Side-chain replacements in a nanobody against a plasmid stabilization protein

The starting design is a 113-residue nanobody (VHH), modelled against a mostly helical surface of a plasmid stabilization protein from Planctomycetota. The target sequence may represent just one domain of that protein.

Target sequence: MTYTVVWKPAAEDELARMWTDAADRAAVTAAANDIDRLLGSSPHDQGESRSGAVRVMFLHPLGVFFHTEDEDRIVSVLRVWRVT

Starting nanobody sequence: QVQLQESGGGLVQAGGSLRLSCAASGNTYSISPMGWYRQAPGKEREFVAAIFSDGSTKYADSVKGRFTISRDNAKNTVYLQMNSLKPEDTAVYYCASGFRGYWGQGTQVTVSS

Co-folded model of the target and the binder:
Amino acid sequence: MTYTVVWKPAAEDELARMWTDAADRAAVTAAANDIDRLLGSSPHDQGESRSGAVRVMFLHPLGVFFHTEDEDRIVSVLRVWRVT
Amino acid sequence: QVQLQESGGGLVQAGGSLRLSCAASGNTYSISPMGWYRQAPGKEREFVAAIFSDGSTKYADSVKGRFTISRDNAKNTVYLQMNSLKPEDTAVYYCASGFRGYWGQGTQVTVSS
């Protein structure tokens, strides 16, 4: 689509650990994949500004911080956590 | 997209060893973290081992001390060294980035007594 979404290693590890221990693994997977898809197509339509170029987005059961580099067409997922 | 292909399965006597390989192709950012899962006939798929981006590992209690997960980033390959195999280890073994929904096709491991 328009942007390449890159999950930082720390974010990938956070997601993998929560998924491994989750009772609702399918929901965690679906949310992670939907976040990836939405950020790849329209990152500026997602979430809300936090500070500078960092934005926060929620898609149950997950929250993420992400950063968009428009010149390179890259979105970096910086952190991921479980929203209870 | 990521494609995962397992190899190294087969028939082995109890007490023996096998080394499984999982080769990843496509976007290399998605091969870390990676895990191994297994499914015996009539049973649900269960977690075996995982390796994370920081190099840390996690094992199911049933395999701890006998199995070792490792990674070769240059080859985009994750390994499962299985030692002291038991008949109850008989299963189809899958490598996976399960949090992303990427699964290999599986490789059969059969441990005979």
């Amino acid at each position: 689509m328009t942007y390449t979404v890159v999950w930082k290693p720390a974010a990938e590890d956070e997601l993998a650990r929560m998924w491994t221990d989750a009772a609702d693994r399918a929901a965690v997977t679906a949310a992670a994949n939907d976040i990836d898809r939405l950020l790849g197509s329209s990152p500026h339509d997602q979430g809300e500004s936090r500070s500078g170029a960092v934005r926060v987005m929620f898609l149950h059961p997950l929250g993420v911080f992400f950063h968009t580099e428009d010149e390179d067409r890259i979105v970096s997922v910086l952190r991921v956590w479980r929203v209870t | 997209q990521v494609q995962l292909q397992e190899s190294g399965g087969g028939l082995v006597q109890a007490g023996g060893s096998l080394r499984l390989s999982c080769a990843a192709s496509g976007n290399t950012y998605s091969i870390s973290p990676m895990g191994w899962y297994r499914q015996a006939p009539g049973k649900e798929r269960e977690f075996v081992a995982a390796i994370f981006s920081d190099g840390s590992t996690k094992y199911a209690d049933s395999v701890k001390g006998r199995f070792t997960i490792s990674r070769d980033n240059a080859k985009n390959t994750v390994y499962l060294q299985m030692n002291s195999l038991k008949p109850e280890d008989t299963a189809v073994y899958y490598c996976a980035s399960g949090f992303r929904g990427y699964w290999g096709q599986g490789t059969q491991v059969t441990v005979s007594s």

Every structure and binding effect described here is predicted by computation, and none is measured in a laboratory. Residues are numbered sequentially along each chain, without an antibody numbering scheme.

The nanobody uses all three binding loops. From CDR1, Pro33 rests against the target's Glu12, Asp13 and Ala16. From CDR2, Phe52, Ser53, Asp54 and Ser56 gather around the target's Asp13 and Arg17, while Lys58 forms a salt bridge with target Asp21. In CDR3, Phe99 lies against the target's Leu15, Ala16 and Trp19, Arg100 pairs with target Glu12, and the backbone hydrogen-bonds to target Thr29. The framework contributes too, with Tyr37 and Trp103 against target Trp19 and Phe47 against target Thr20.

Each design below is compared with the parent sequence, meaning the best one so far, which at first is the starting design.

1. S32D is predicted to impair binding. The nanobody's Ser32, in CDR1, only grazes the target's Glu12, and the aspartate version yields no reliable model of the complex. A plausible cause is repulsion, since the replacement brings a negative charge toward the target's acidic Glu12 and Asp13. The parent sequence keeps serine.

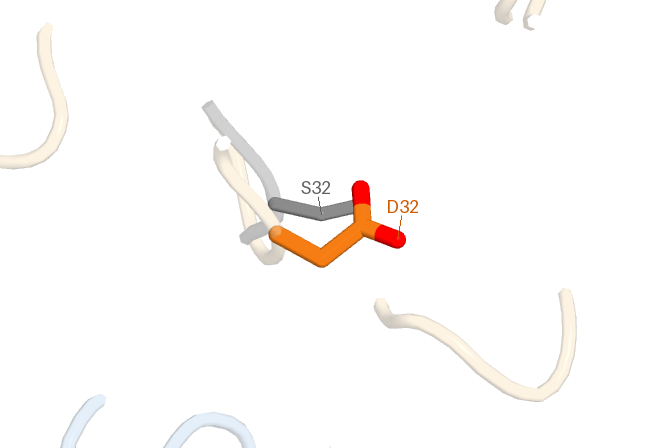
The S32D replacement, with the old side chain in gray and the new one in orange; target residues, blue in these close-ups, are too distant to be drawn here. These views use one predicted model apiece and draw its polar contacts as dashes; a bond that most other predictions lack is treated as absent in the text.

2. With R100S, predicted binding is much weaker. The nanobody's Arg100 extends from CDR3 to form a salt bridge with target Glu12, whereas the serine design cannot be placed on the target with confidence. Serine is short and neutral, so losing both the reach and the charge of arginine probably explains the drop. Arg100 stays.

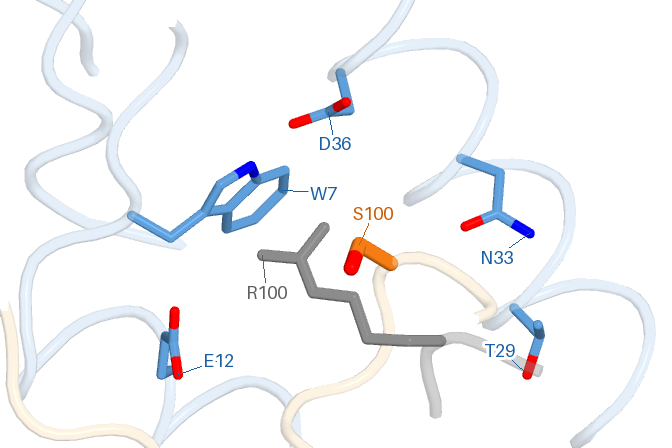
R100S with the target's Trp7, Glu12, Thr29, Asn33 and Asp36.

3. F99Y is predicted to improve binding. Like phenylalanine, tyrosine at this CDR3 position lays its ring against the target's Leu15, Ala16 and Trp19 and keeps the backbone hydrogen bond to target Thr29. It also touches target Glu12 and forms a hydrogen bond with it. The added hydroxyl seems to suit a site that is hydrophobic but has a carboxylate at its edge. This design becomes the parent sequence.

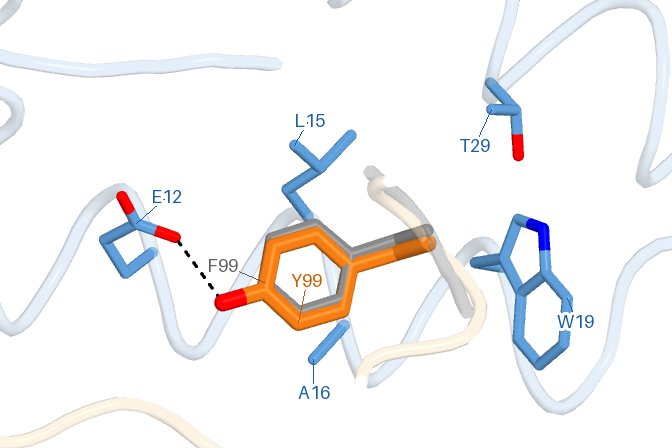
F99Y among the target's Glu12, Leu15, Ala16, Trp19 and Thr29.

4. F52L scores far below the parent sequence and is dropped. In CDR2, the ring of Phe52 covers the target's Asp13, Ala16 and Arg17, which lie on neighbouring helical turns. No dependable binding pose emerges with leucine. It is still hydrophobic, but its smaller, branched side chain may be unable to cover this patch as a flat ring does.

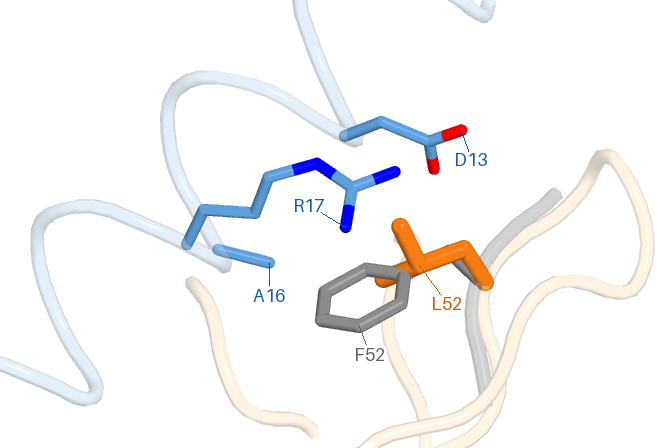
F52L, with the variant overlaid on the earlier pose beside the target's Asp13, Ala16 and Arg17.

5. P33K is predicted to weaken binding greatly. The nanobody's Pro33 nestles against the target's Glu12, Asp13 and Ala16, and the lysine design has no trustworthy placement. Although a positive charge might seem attractive beside acidic residues, lysine is long and flexible, and it probably fits poorly where a compact, rigid ring sat. Proline is retained.

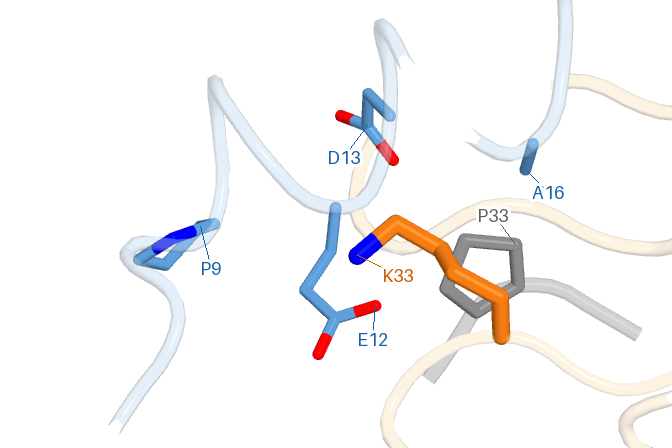
P33K near the target's Pro9, Glu12, Asp13 and Ala16.

6. G101Q leaves predicted binding far weaker. The nanobody's Gly101, in CDR3, makes only glancing contact with target Thr29, so its direct contacts do not explain the loss, and the glutamine model is too uncertain to interpret. There may be no room for a side chain, or the loop may need backbone angles that glycine adopts most easily. The parent sequence is unchanged.

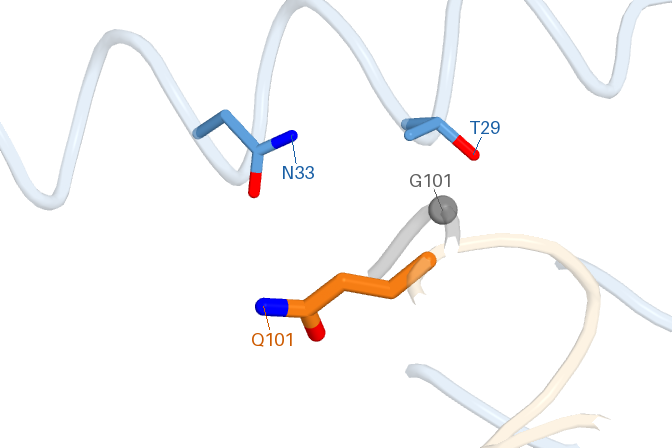
G101Q, superimposed on the earlier pose next to the target's Thr29 and Asn33.

7. Y99R is predicted to impair binding severely. The nanobody's Tyr99 combines a hydrogen bond to target Glu12 with close contact against the target's Leu15, Ala16 and Trp19. Arginine could in principle pair with the glutamate, but no convincing complex is obtained. The likely lesson is that a flexible, charged chain cannot stand in for a ring on this largely nonpolar patch. Tyr99 remains.

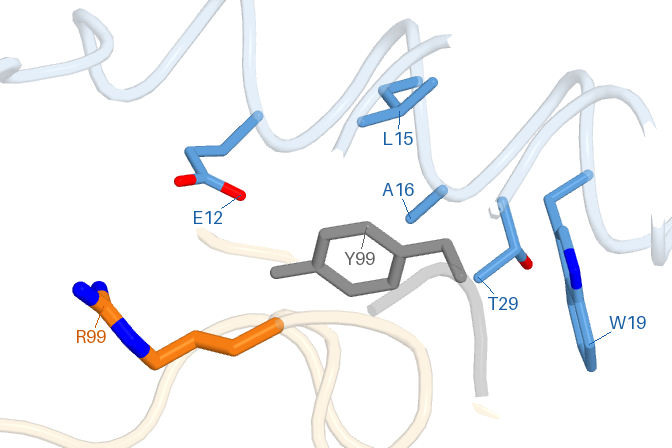
Y99R, laid over the earlier pose with the target's Glu12, Leu15, Ala16, Trp19 and Thr29.

8. P33T scores well below the parent sequence. Threonine keeps proline's contact with target Ala16 and gains a hydrogen bond to target Asp13, but it no longer sits snugly against Glu12 and Asp13. In CDR2, the nanobody's Asp54 also loses its backbone hydrogen bond to Asp13. The new bond apparently does not make up for proline's fit and the disturbance to the adjacent loop, and the replacement is discarded.

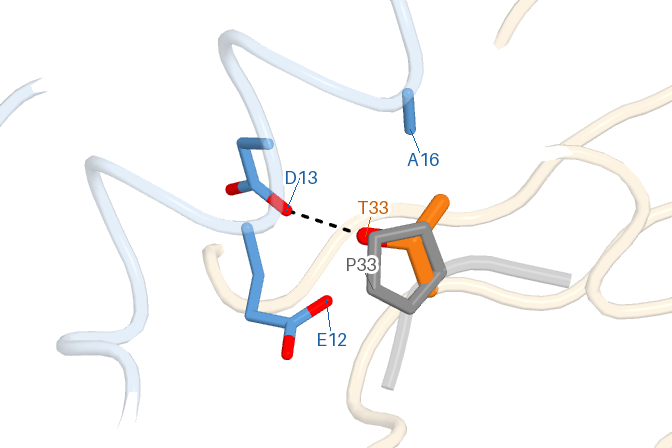
P33T beside the target's Glu12, Asp13 and Ala16.

9. F52Y leaves predicted binding about the same. Tyrosine covers the target's Asp13, Ala16 and Arg17 just as phenylalanine does, and its hydroxyl finds no hydrogen-bond partner on the target. Taken with the leucine result, this suggests that the aromatic ring is the useful feature here. With no clear gain, the parent sequence keeps Phe52.

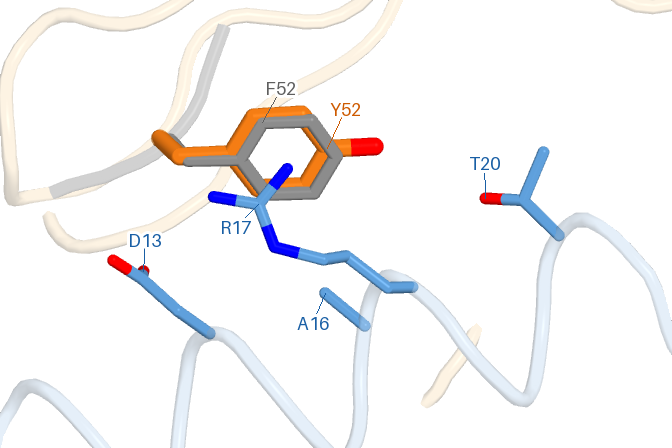
F52Y against the target's Asp13, Ala16, Arg17 and Thr20.

10. For P33S, predicted binding is weaker. Serine hydrogen-bonds to target Asp13 but gives up proline's close fit against Glu12, Asp13 and Ala16. Contacts of the parent sequence also disappear elsewhere: the nanobody's Ser53 loses a hydrogen bond to the backbone of target Pro9, Asp54 its backbone bond to target Asp13, and Arg100 a salt bridge with target Asp36. Proline may therefore help seat the other loops, and it stays. The contacts do not explain why serine costs less than threonine.

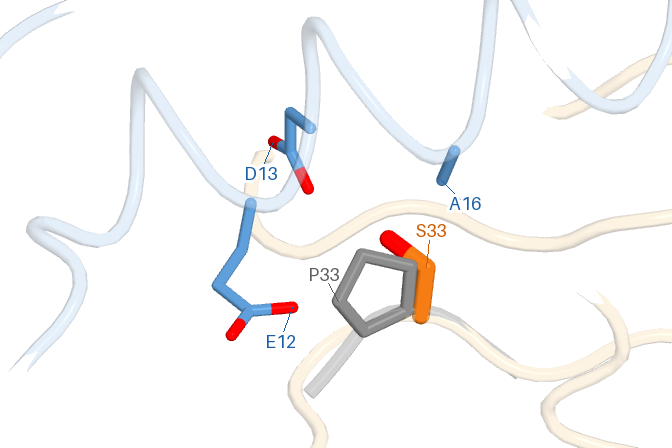
P33S alongside the target's Glu12, Asp13 and Ala16.

11. Y99H is predicted to strengthen binding. Histidine preserves tyrosine's hydrogen bond to target Glu12, its ring contacts with the target's Leu15, Ala16 and Trp19, and the backbone bond to target Thr29. It lacks tyrosine's additional packing against Glu12, so the contacts alone do not account for the gain. Perhaps the smaller ring offers its hydrogen-bond donor at a more comfortable distance. His99 is carried forward in the new parent sequence.

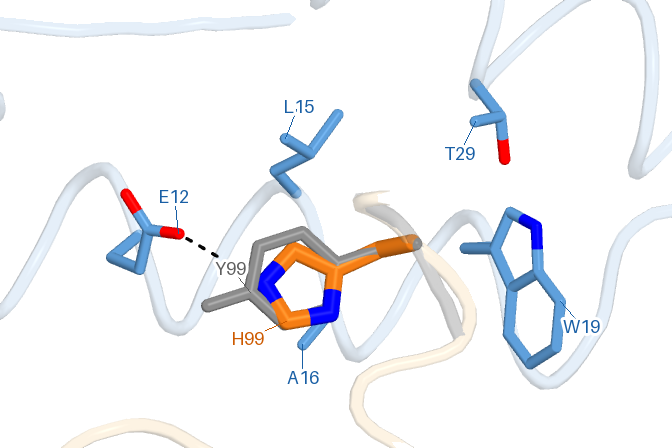
Y99H surrounded by the target's Glu12, Leu15, Ala16, Trp19 and Thr29.

12. G98M is predicted to impair binding markedly. The backbone of Gly98, in CDR3, hydrogen-bonds to the target's Trp19 and Thr29. Methionine loses those bonds and instead presses against the target's Ala16, Trp19 and Thr20. The nanobody's Ala96 now touches Trp19 and His99 leans on target Glu12, but His99 loses its contacts with Ala16 and Trp19 and its backbone bond to Thr29. The new side chain appears to push its neighbour out of place, so Gly98 is kept.

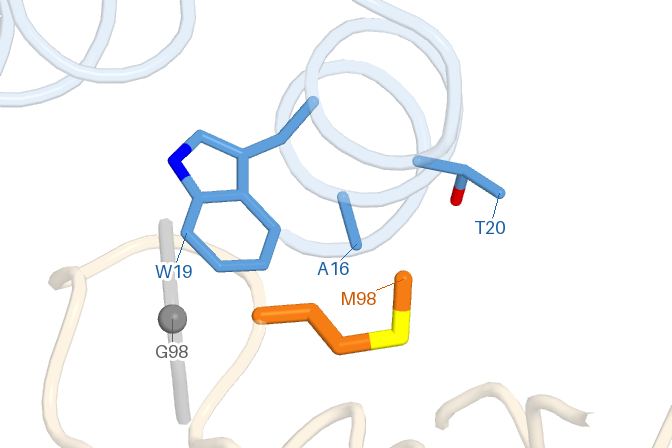
G98M with the target's Ala16, Trp19 and Thr20.

13. F52I falls far below the parent sequence in predicted binding. Isoleucine takes away the ring that lies across the target's Asp13, Ala16 and Arg17, and the position of the nanobody becomes uncertain. Both branched aliphatic residues now fare badly where tyrosine is tolerated, which points to a need for a flat aromatic face. Phe52 remains in place.

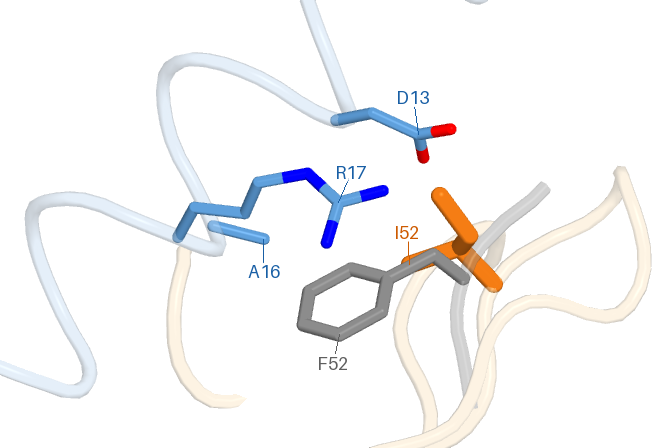
F52I, overlaid on the earlier pose by the target's Asp13, Ala16 and Arg17.

14. S53R scores about level with the parent sequence. In CDR2, the hydroxyl of Ser53 hydrogen-bonds to target Asp13 and to the backbone of target Pro9. Arginine instead lies along those residues, keeping its own backbone bond to Asp13 but forming no salt bridge. The added surface contact may roughly offset the lost hydrogen bonds. The replacement is not adopted.

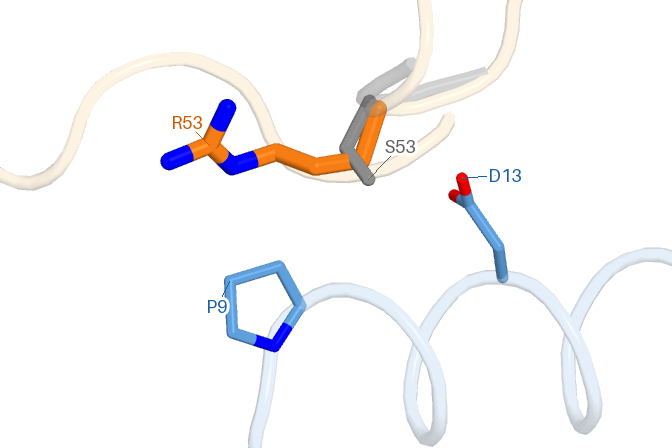
S53R next to the target's Pro9 and Asp13.

15. R100W is predicted to weaken binding sharply. In the current parent sequence, the nanobody's Arg100 rests on target Trp7 and forms salt bridges with the target's Glu12 and Asp36. The tryptophan design gives no credible bound arrangement. Since a large neutral residue fares badly just as a small one does, positive charge is probably what this site needs, and arginine is retained.

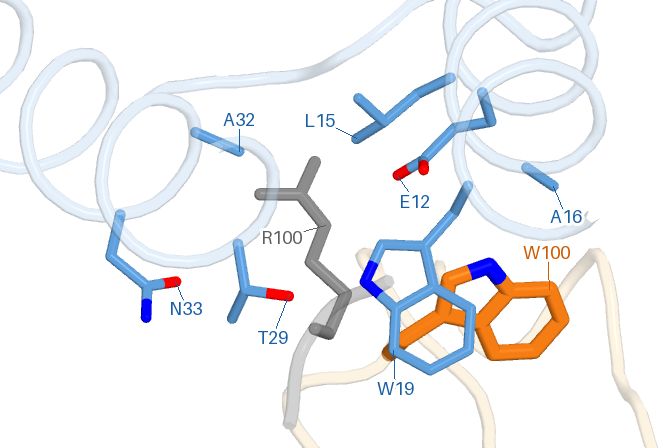
R100W near target residues including Glu12, Trp19, Thr29, Ala32 and Asn33.

16. G101A makes predicted binding much weaker. The nanobody's Gly101 merely brushes target Thr29, yet adding just a methyl group leaves the complex without a reliable pose. Together with the glutamine result, this suggests either a very tight space or a loop shape that depends on glycine, though the contacts cannot distinguish the two. Glycine stays.

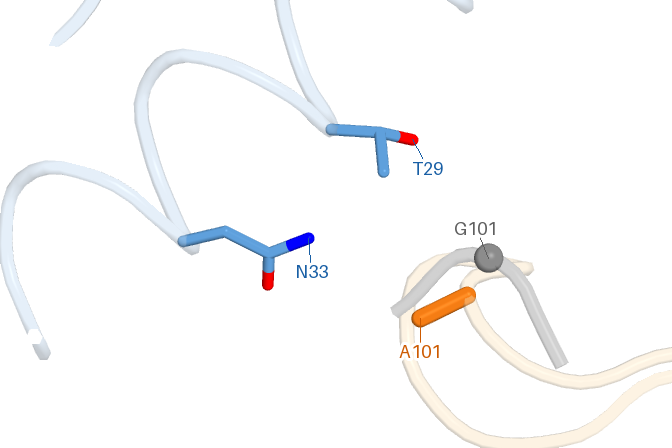
G101A, superimposed on the earlier pose beside the target's Thr29 and Asn33.

The best design overall is design 11, which differs from the start only by F99H, reached by way of tyrosine. Its predicted binding is far stronger than that of the starting design, and its interface is modelled with confidence.

Final nanobody sequence: QVQLQESGGGLVQAGGSLRLSCAASGNTYSISPMGWYRQAPGKEREFVAAIFSDGSTKYADSVKGRFTISRDNAKNTVYLQMNSLKPEDTAVYYCASGHRGYWGQGTQVTVSS

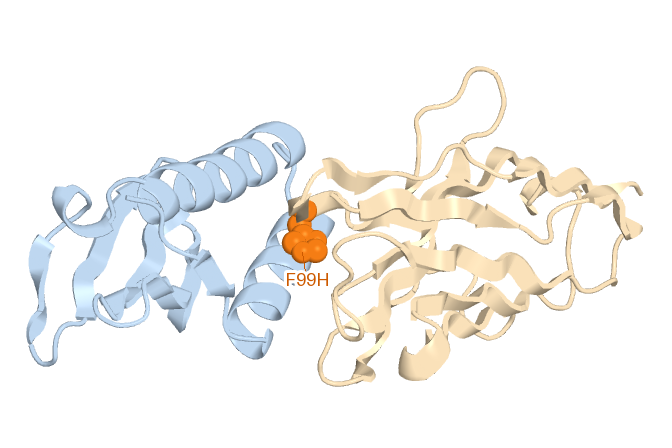
The whole final complex, with the target in pale blue, the nanobody in pale orange and the side chain that differs from the start, His99, as orange spheres.

For this target, the predictions favor an interface built around nanobody positions 33, 52, 99 and 100. Position 99 does best with a ring that lies against the target's Leu15, Ala16 and Trp19 while hydrogen-bonding to Glu12, with histidine ahead of tyrosine and tyrosine ahead of phenylalanine. Position 100 favors arginine, paired with the target's Glu12 and Asp36. Position 52 favors phenylalanine or tyrosine over the target's Asp13, Ala16 and Arg17, and position 33 favors compact, rigid proline. Glycine is preferred at 98 and 101, while 53 accepts serine or arginine. The framework contacts with the target's Trp19 and Thr20, and the polar CDR2 contacts with its Arg17 and Asp21, persist in the final model, but the nanobody residues making those polar and framework contacts are untested.

The predictions argue against aspartate at nanobody position 32, branched aliphatic residues at 52, neutral replacements at 100 and added side chains at 98 or 101. They also disfavor trading the ring at 33 or 99 for a long positive side chain, even with acidic target residues close by. A new polar contact appears most useful here when the existing fit is preserved.